# Reshaping a nanobody against bacterial ferredoxin

The target, a bacterial ferredoxin: MPSITFVHPDGRAQRIDGGDGESAMQAATRHDVNGILAECGGNAMCATCHVYVDEDWLARLPAMGDDEDALLDGAAAERRANSRLSCQIKLAADLDGLVLNLPDRQL

The starting nanobody, numbered sequentially rather than by an antibody scheme: QLQLVESGGGLVQAGGSLRLSCTASGSTSFMGWFRQGPGKEREFVAYILVLSGLTYYADSVKGRFTISRDNAKNTLYLQMNSLKSEDTAVYYCAAPEMSDELHLVWGKGTRVTVSS

Folding the sequences together gives this model.
């Protein structure tokens, strides 16, 4: 089971275990991770699952698609070079230990 | 399969107003407006969350544009006031299909031209 660490804006780290084929947003929602709103119900792309990918992990993620790129400009927190939508990060064994920093707001 | 149909585009003088509509053929979790101006990349304009009704706007349109939705008609609106020449673009409606978490469905777009 791939593990994910969410780093909260106050610096607190929250480690959870994800499921194979599950998105990082879905795993966060199942574990009640504060800071991911998941208004879309966890099944679809939305701007309320914005995260900042730790620099050491950024290159391991699949390339951002055009739809994700367009929607990230709608995220409430500032878009950065390491911004992704957590619903687009599919968990797998090669992402075990993934570190995601939570922005200070989703809306 | 979700389909989105935009309407309401046209030619309008600077300072004028225009209202765009987008009708969805099925259920979705949010609906949003994006636009693409001549020679520019597509950019975000506004979205509304279907369940909560919460809205968010790009800084460039805050205070001038209002997004809203008629739940009964499954129709998204964009009221555009105080239009500027830089608002000239093709406006696209976008929404996720509830059965496919990886993609947005896009309408064909409606053209808005703001003359000086």
């Amino acid at each position: 089971m791939p593990s994910i660490t969410f780093v909260h804006p106050d610096g607190r780290a929250q480690r959870i275990d994800g499921g194979d084929g599950e998105s990082a947003m879905q795993a966060a929602t199942r574990h009640d991770v504060n800071g991911i709103l998941a208004e879309c119900g966890g099944n679809a792309m939305c701007a309320t699952c914005h995260v900042y990918v730790d620099e050491d992990w950024l290159a391991r993620l699949p390339a951002m698609g055009d739809d994700e790129d367009a929607l990230l400009d709608g995220a409430a927190a500032e878009r950065r070079a390491n911004s992704r939508l957590s619903c687009q990060i599919k968990l797998a064994a090669d992402l075990d230990g993934l570190v995601l920093n939570l922005p200070d707001r989703q809306l | 399969q979700l389909q989105l149909v935009e309407s309401g585009g046209g030619l309008v003088q600077a300072g004028g107003s225009l209202r765009l509509s987008c009708t969805a053929s099925g259920s979705t979790s949010f609906m949003g407006w994006f636009r693409q101006g001549p020679g520019k990349e597509r950019e975000f304009v506004a979205y509304i969350l279907v369940l909560s009704g919460l809205t968010y706007y790009a800084d460039s349109v805050k205070g001038r544009f209002t997004i809203s939705r008629d739940n009964a008609k499954n129709t998204l609106y964009l009221q555009m006031n105080s239009l500027k020449s830089e608002d000239t673009a093709v406006y696209y409606c976008a929404a996720p299909e509830m059965s496919d978490e990886l993609h947005l469905v896009w309408g064909k777009g409606t053209r808005v031209t703001v003359s000086s």

Every structure and outcome described here came from a computational prediction of the interface, and none was measured in a laboratory.

## The CDR2 region and the neighbouring loops

In round 1, S52->I/Y56->F was predicted to improve binding over the starting design. The binder's S52 had hydrogen-bonded to target E39, which isoleucine only brushed. Without its hydroxyl, residue 56 lost a hydrogen bond to the target's A75 backbone and lay against A76 and L107. New hydrogen bonds from binder Y47 and S99 to the target backbone may have compensated. Both mutations were kept in the incumbent, the best design so far.

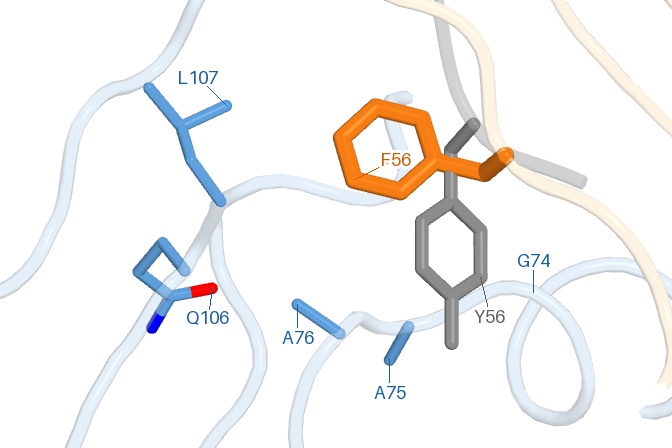
Y56->F near target G74, A75, A76 and L107, with the old side chain gray, the new one orange and target residues blue. Dashes in these pictures mark polar contacts in a single prediction; the text counts only contacts that most of the models share.

Round 2 tried Y47->W/E101->V, which ranked far worse and could not be placed reliably on the target. Binder Y47 had hydrogen-bonded to the target's G74 backbone, and E101 had formed a salt bridge with target K90. Losing either the hydroxyl or the charge could have been responsible.

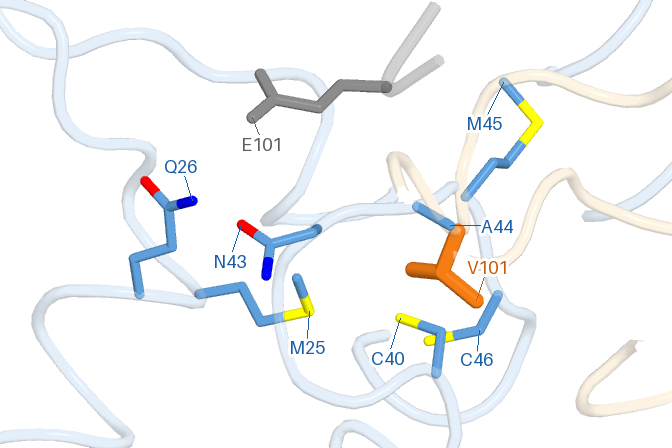
E101->V laid onto the incumbent's pose, near target Q26, N43, A44 and M45.

P96->T, alone in round 3, ranked worse. The proline had made only glancing contact with target A44 and M45, yet the variant's placement became uncertain. Proline restricts the backbone, so it may have supported the shape of CDR3 in this incumbent.

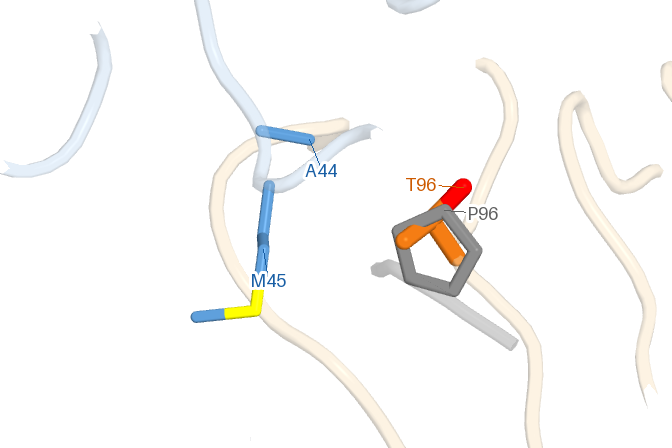
P96->T laid onto the incumbent's pose, beside target A44 and M45.

In round 4, F30->W/S99->T was predicted to impair binding severely, and no dependable complex emerged. Binder F30 had rested against target C46 and L71, while S99 shared a backbone hydrogen bond with target N43. The larger ring or the branched threonine might have disturbed that arrangement.

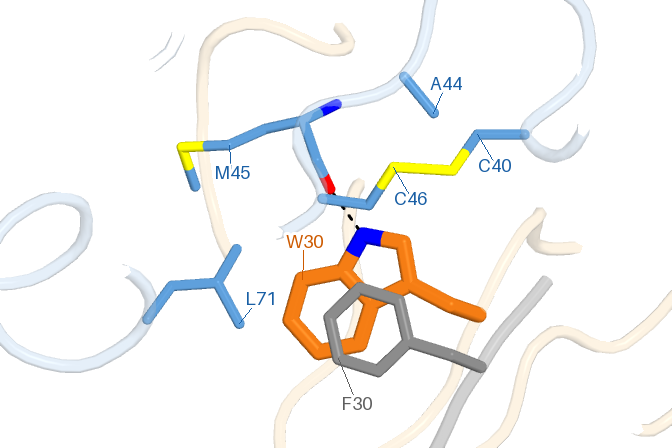
F30->W among target C40, M45, C46 and L71.

Round 5, F56->Q/E101->Y, left the ranking about the same. Glutamine loosened the contact with target A76 and L107. Tyrosine gave up the salt bridge to target K90 but kept the backbone hydrogen bond to Q88, adding a hydrogen bond to Q26 and contact with A44. Gains and losses may have cancelled, and the incumbent stayed.

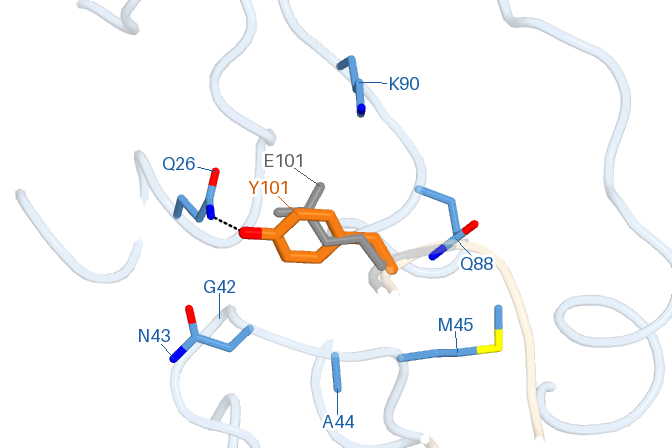
E101->Y with target Q26, N43, A44, Q88 and K90.

E97->P made little difference to the ranking in round 6 and was not retained. Both side chains merely grazed target A44. Nearby, binder S99 lost its hydrogen bond to target N43 while binder L102 gained contact with A44, suggesting that the loop could trade contacts at little cost.

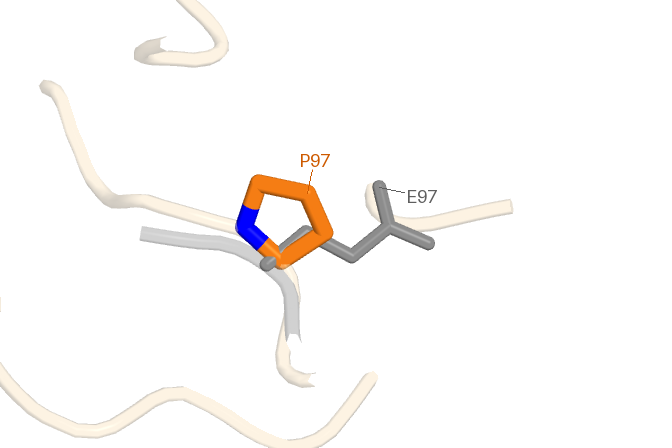
E97->P, with no target residue close enough to be drawn.

The pair in round 7, S29->L/E101->W, ranked far worse and gave no trustworthy binding mode. Binder S29 had sat against target C40, and E101 had engaged target N43, Q88 and K90. Both replacements added hydrophobic bulk that may not have fitted. Loss of the salt bridge seemed an incomplete explanation, since round 5 had tolerated it.

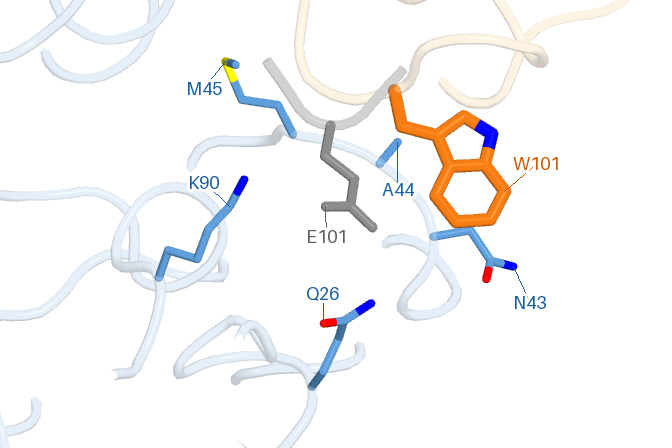
E101->W near target Q26, N43, M45 and K90.

Round 8 introduced F56->Y/H103->K and was predicted to impair binding. Tyrosine recovered its hydrogen bond to the target's A75 backbone, but lysine stayed peripheral and formed no salt bridge with target D67. Binder S99 and E101 lost their hold on target N43, and E101 its bond to Q88, which may have outweighed the recovery.

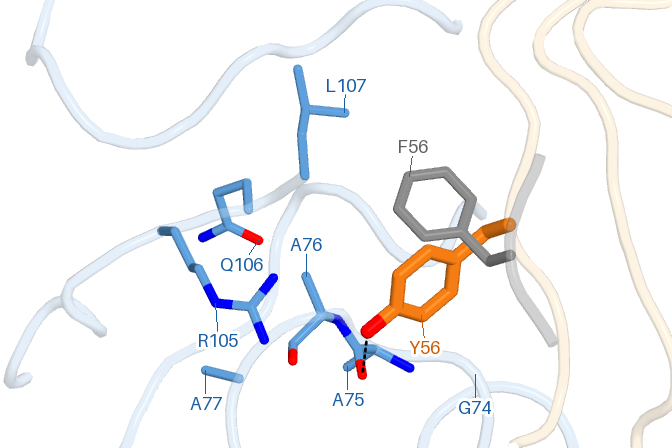
F56->Y alongside target G74, A75, A76 and L107.

With L49->Y/L102->Y, round 9 ranked about level with the incumbent, which stayed in place. Binder residue 49 remained against target T48 and exchanged E39 for L107. At 102, a loosely engaged leucine became a tyrosine hydrogen-bonded to target K90. That added bond brought no evident net gain for the pair.

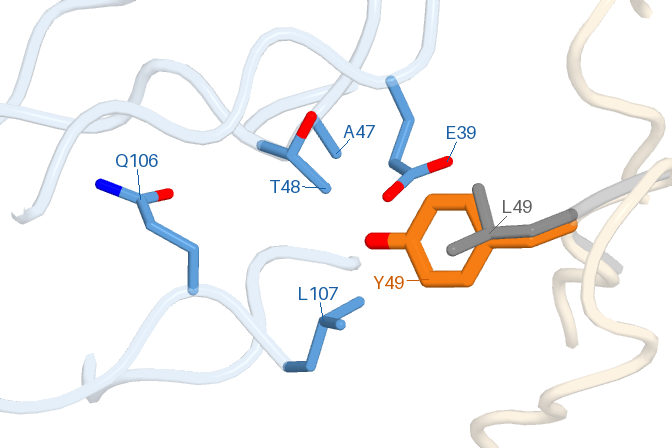
L49->Y near target E39, A47, T48 and L107.

## The target's D67–L71 helix and its surroundings

Round 10 combined F30->W/P96->T and ranked better, so both mutations entered the incumbent. W30 kept contact with target L71 but left C46, and T96 had no consistent partner. The binder shifted, bringing its L102 against target D67 and E68 and its L49 against target M45. The benefit probably came from this repositioning. P96->T had ranked worse alone, and F30->W far worse alongside S99->T, so a mutation's outcome in one setting was a poor guide to another.

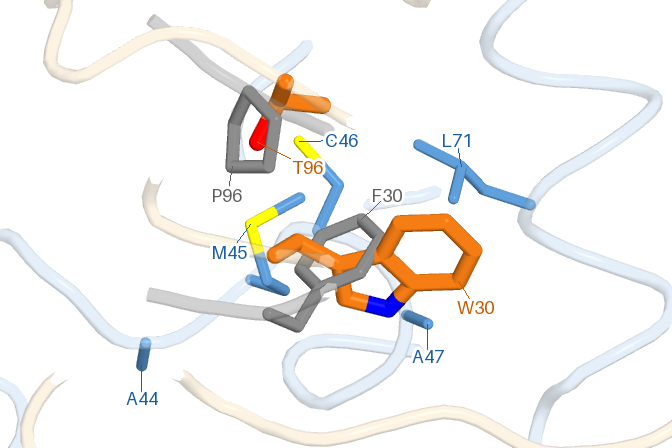
F30->W/P96->T with target A44, M45, C46, A47 and L71.

In round 11, Y47->T/L104->H ranked far worse, leaving the binder's position unresolved. Y47 now met the target only lightly, whereas L104 lay against target D67 and L71 and hydrogen-bonded to D67 through its backbone. A polar histidine plausibly suited that spot poorly, although shrinking residue 47 could also have mattered.

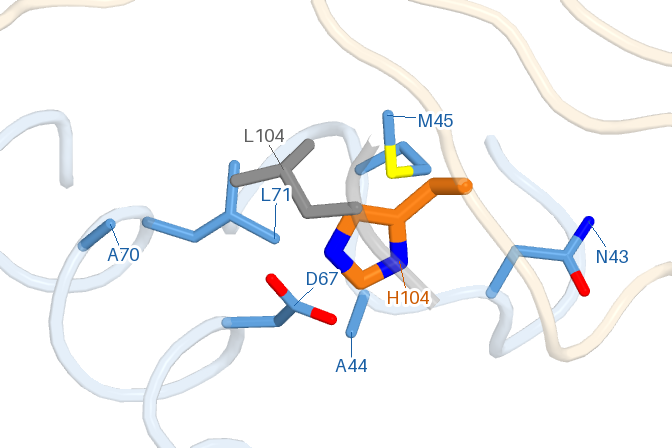
L104->H near target M45, D67, A70 and L71.

F56->M/L102->T was predicted to impair binding in round 12. Methionine kept contact with target A76 but lost G74. Binder L102 had nestled among target C46, D67, E68, L71 and Q88, while the smaller, more polar threonine only skimmed N43 and M45 as the binder moved. Vacating that pocket was the likelier cost.

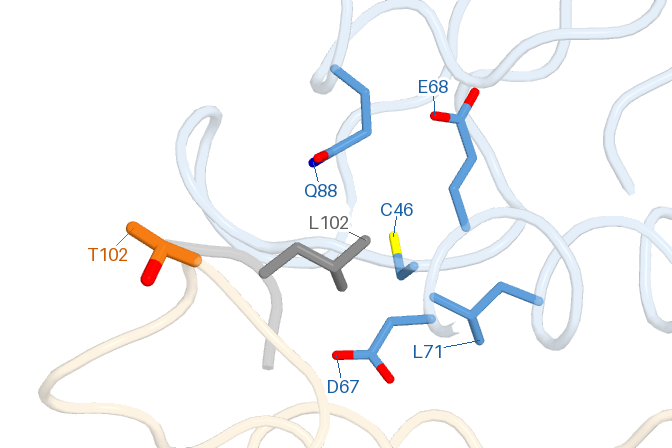
L102->T among target C46, D67, E68, L71 and Q88.

Round 13 repeated F56->Y/H103->K on the newer incumbent, and it again ranked worse. Tyrosine covered target G74 and A76 just as phenylalanine had, with no hydrogen bond this time, and lysine remained at the fringe of target D67. Binder L102 lost contact with D67, but the mutated residues' own contacts did not explain the decline.

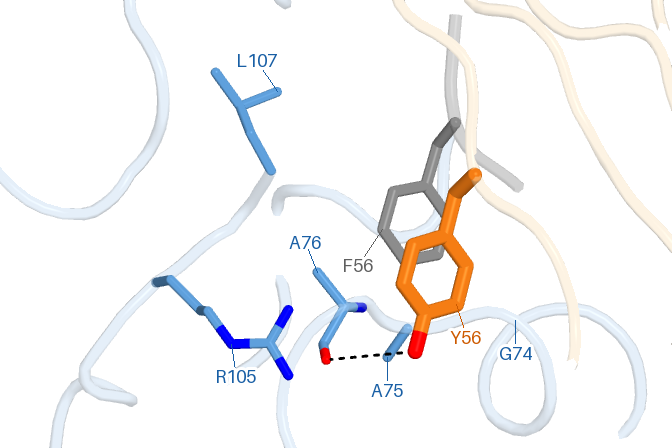
F56->Y beside target G74, A75, A76, R105 and L107.

For W30->I/L104->R in round 14, the prediction was greatly impaired binding, with no credible docking arrangement. Both original side chains had leaned on target L71. Arginine might seem a natural partner for target D67, but introducing a charge while removing the large ring probably disrupted the hydrophobic cover over L71.

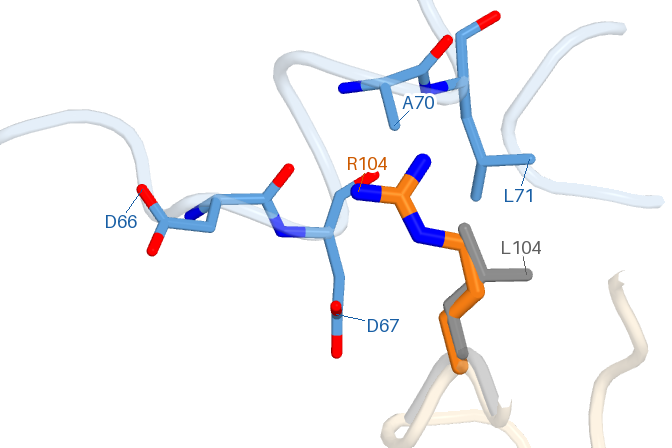
L104->R laid onto the incumbent's pose, near target D66, D67, A70 and L71.

Round 15 tested L51->V/L102->D, which ranked far worse and yielded no reliable complex. Binder L51 had no lasting contact with the target. Aspartate at 102, however, would have put a negative charge beside target D67 and E68 and withdrawn a nonpolar partner from L71.

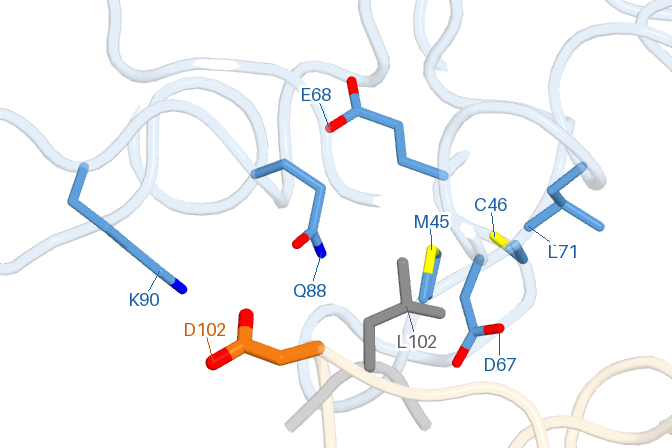
L102->D with target C46, D67, E68, L71 and Q88.

In round 16, L51->V/L102->I ranked about the same as the incumbent and was not adopted. Valine just reached target N43, while isoleucine filled much the same pocket as leucine, against target C46, D67, L71, C87 and Q88. Because rounds 15 and 16 differed only at 102, the earlier collapse could be traced to aspartate in place of an aliphatic side chain.

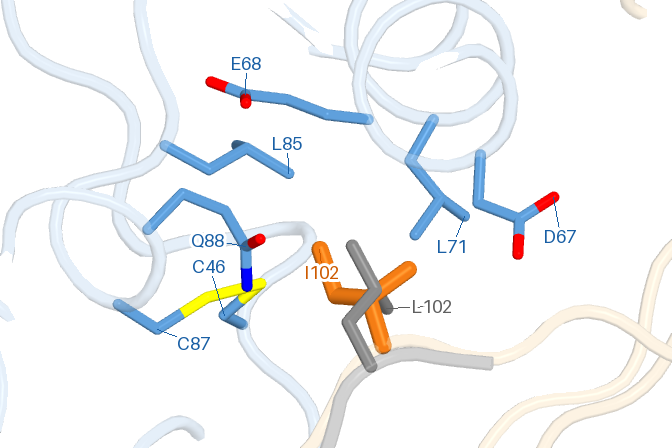
L102->I among target C46, D67, L71, C87 and Q88.

## The rim around target L107, E39 and M45

L54->E/F56->V, in round 17, was predicted to improve binding, and both mutations were carried forward. Glutamate lay against target L107 as leucine had. Valine gave up the ring's close fit on target G74 and A76, retaining only light contact with G74 and L107. The contacts did not explain the gain, and neither mutation was tested alone.

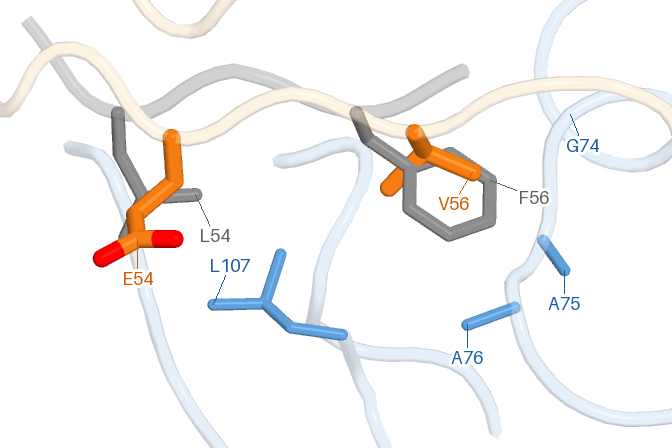
L54->E/F56->V near target G74, A75, A76 and L107.

Round 18 brought I52->Y/H103->G and ranked worse. Before and after, binder residue 52 only grazed target E39, and residue 103 did the same at target D67. Glycine may have loosened CDR3 between L102 and L104, but the contacts offered no direct explanation.

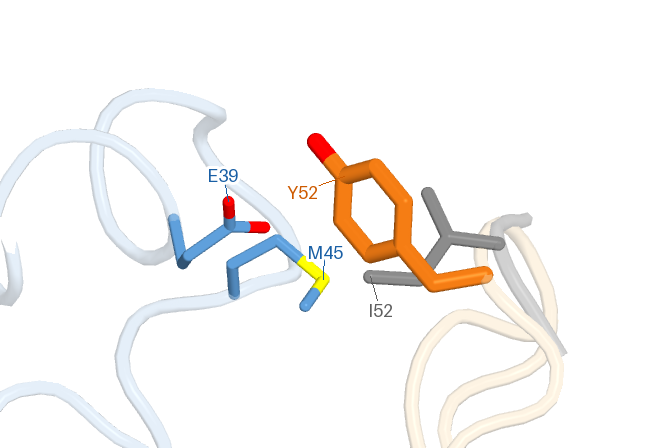
I52->Y beside target E39 and M45.

In round 19, S29->M ranked better and was kept. Serine had scarcely reached target M45, whereas the longer, flexible methionine settled against both C40 and M45. Binder M98 also gained contact with M45, and binder L49 with target L107. This single mutation earned the credit, probably by covering a nonpolar, sulfur-rich patch.

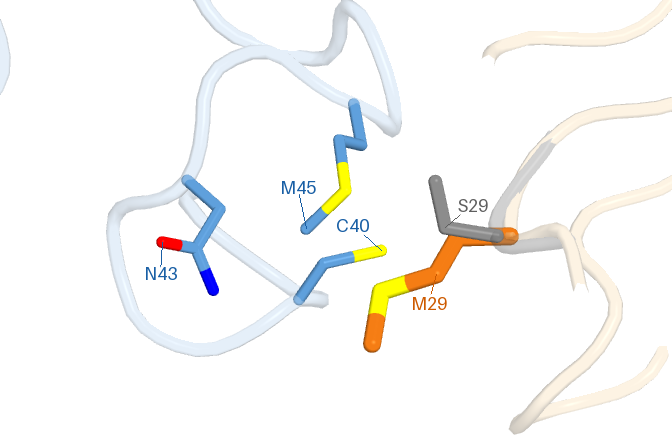
S29->M with target C40, N43 and M45.

## The interface as a whole

The best design was the product of round 19, carrying S29->M/F30->W/S52->I/L54->E/Y56->V/P96->T. It ranked far better than the starting nanobody, and its interface was predicted with confidence.

Its sequence: QLQLVESGGGLVQAGGSLRLSCTASGSTMWMGWFRQGPGKEREFVAYILVLIGETVYADSVKGRFTISRDNAKNTLYLQMNSLKSEDTAVYYCAATEMSDELHLVWGKGTRVTVSS

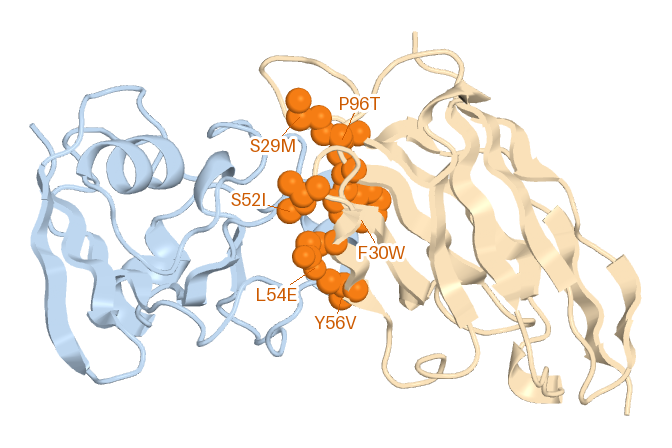
The whole final complex, with the target pale blue, the binder pale orange and side chains that differ from the start as orange spheres.

The predictions favored hydrophobic cover over the target's D67–L71 helix. Binder W30, L102 and L104 converged on target L71, and the L104 backbone hydrogen-bonded to target D67. The binder's aromatic F34 and W106 covered target A70, while its F44 and Y47 met target G74. Once seated in its pocket, position 102 did best with leucine or isoleucine.

On the target's C40–C46 loop, the predictions favored methionine at binder position 29, supported by M98 and T96, which ended up hydrogen-bonded to the target's M45 backbone. Threonine at 96 was favored only together with W30. At the rim, binder L49 and E54 met target L107, I52 met target E39, and a small nonpolar V56 sufficed beside target A76. The starting hydrogen bonds from positions 52 and 56 were dispensable.

The clearest thing to avoid was aspartate at binder position 102, next to the acidic helix. The predictions also disfavored designs with threonine at 102, histidine or arginine at 104, or replacements for Y47 or H103, although each of those mutations was seen only alongside another.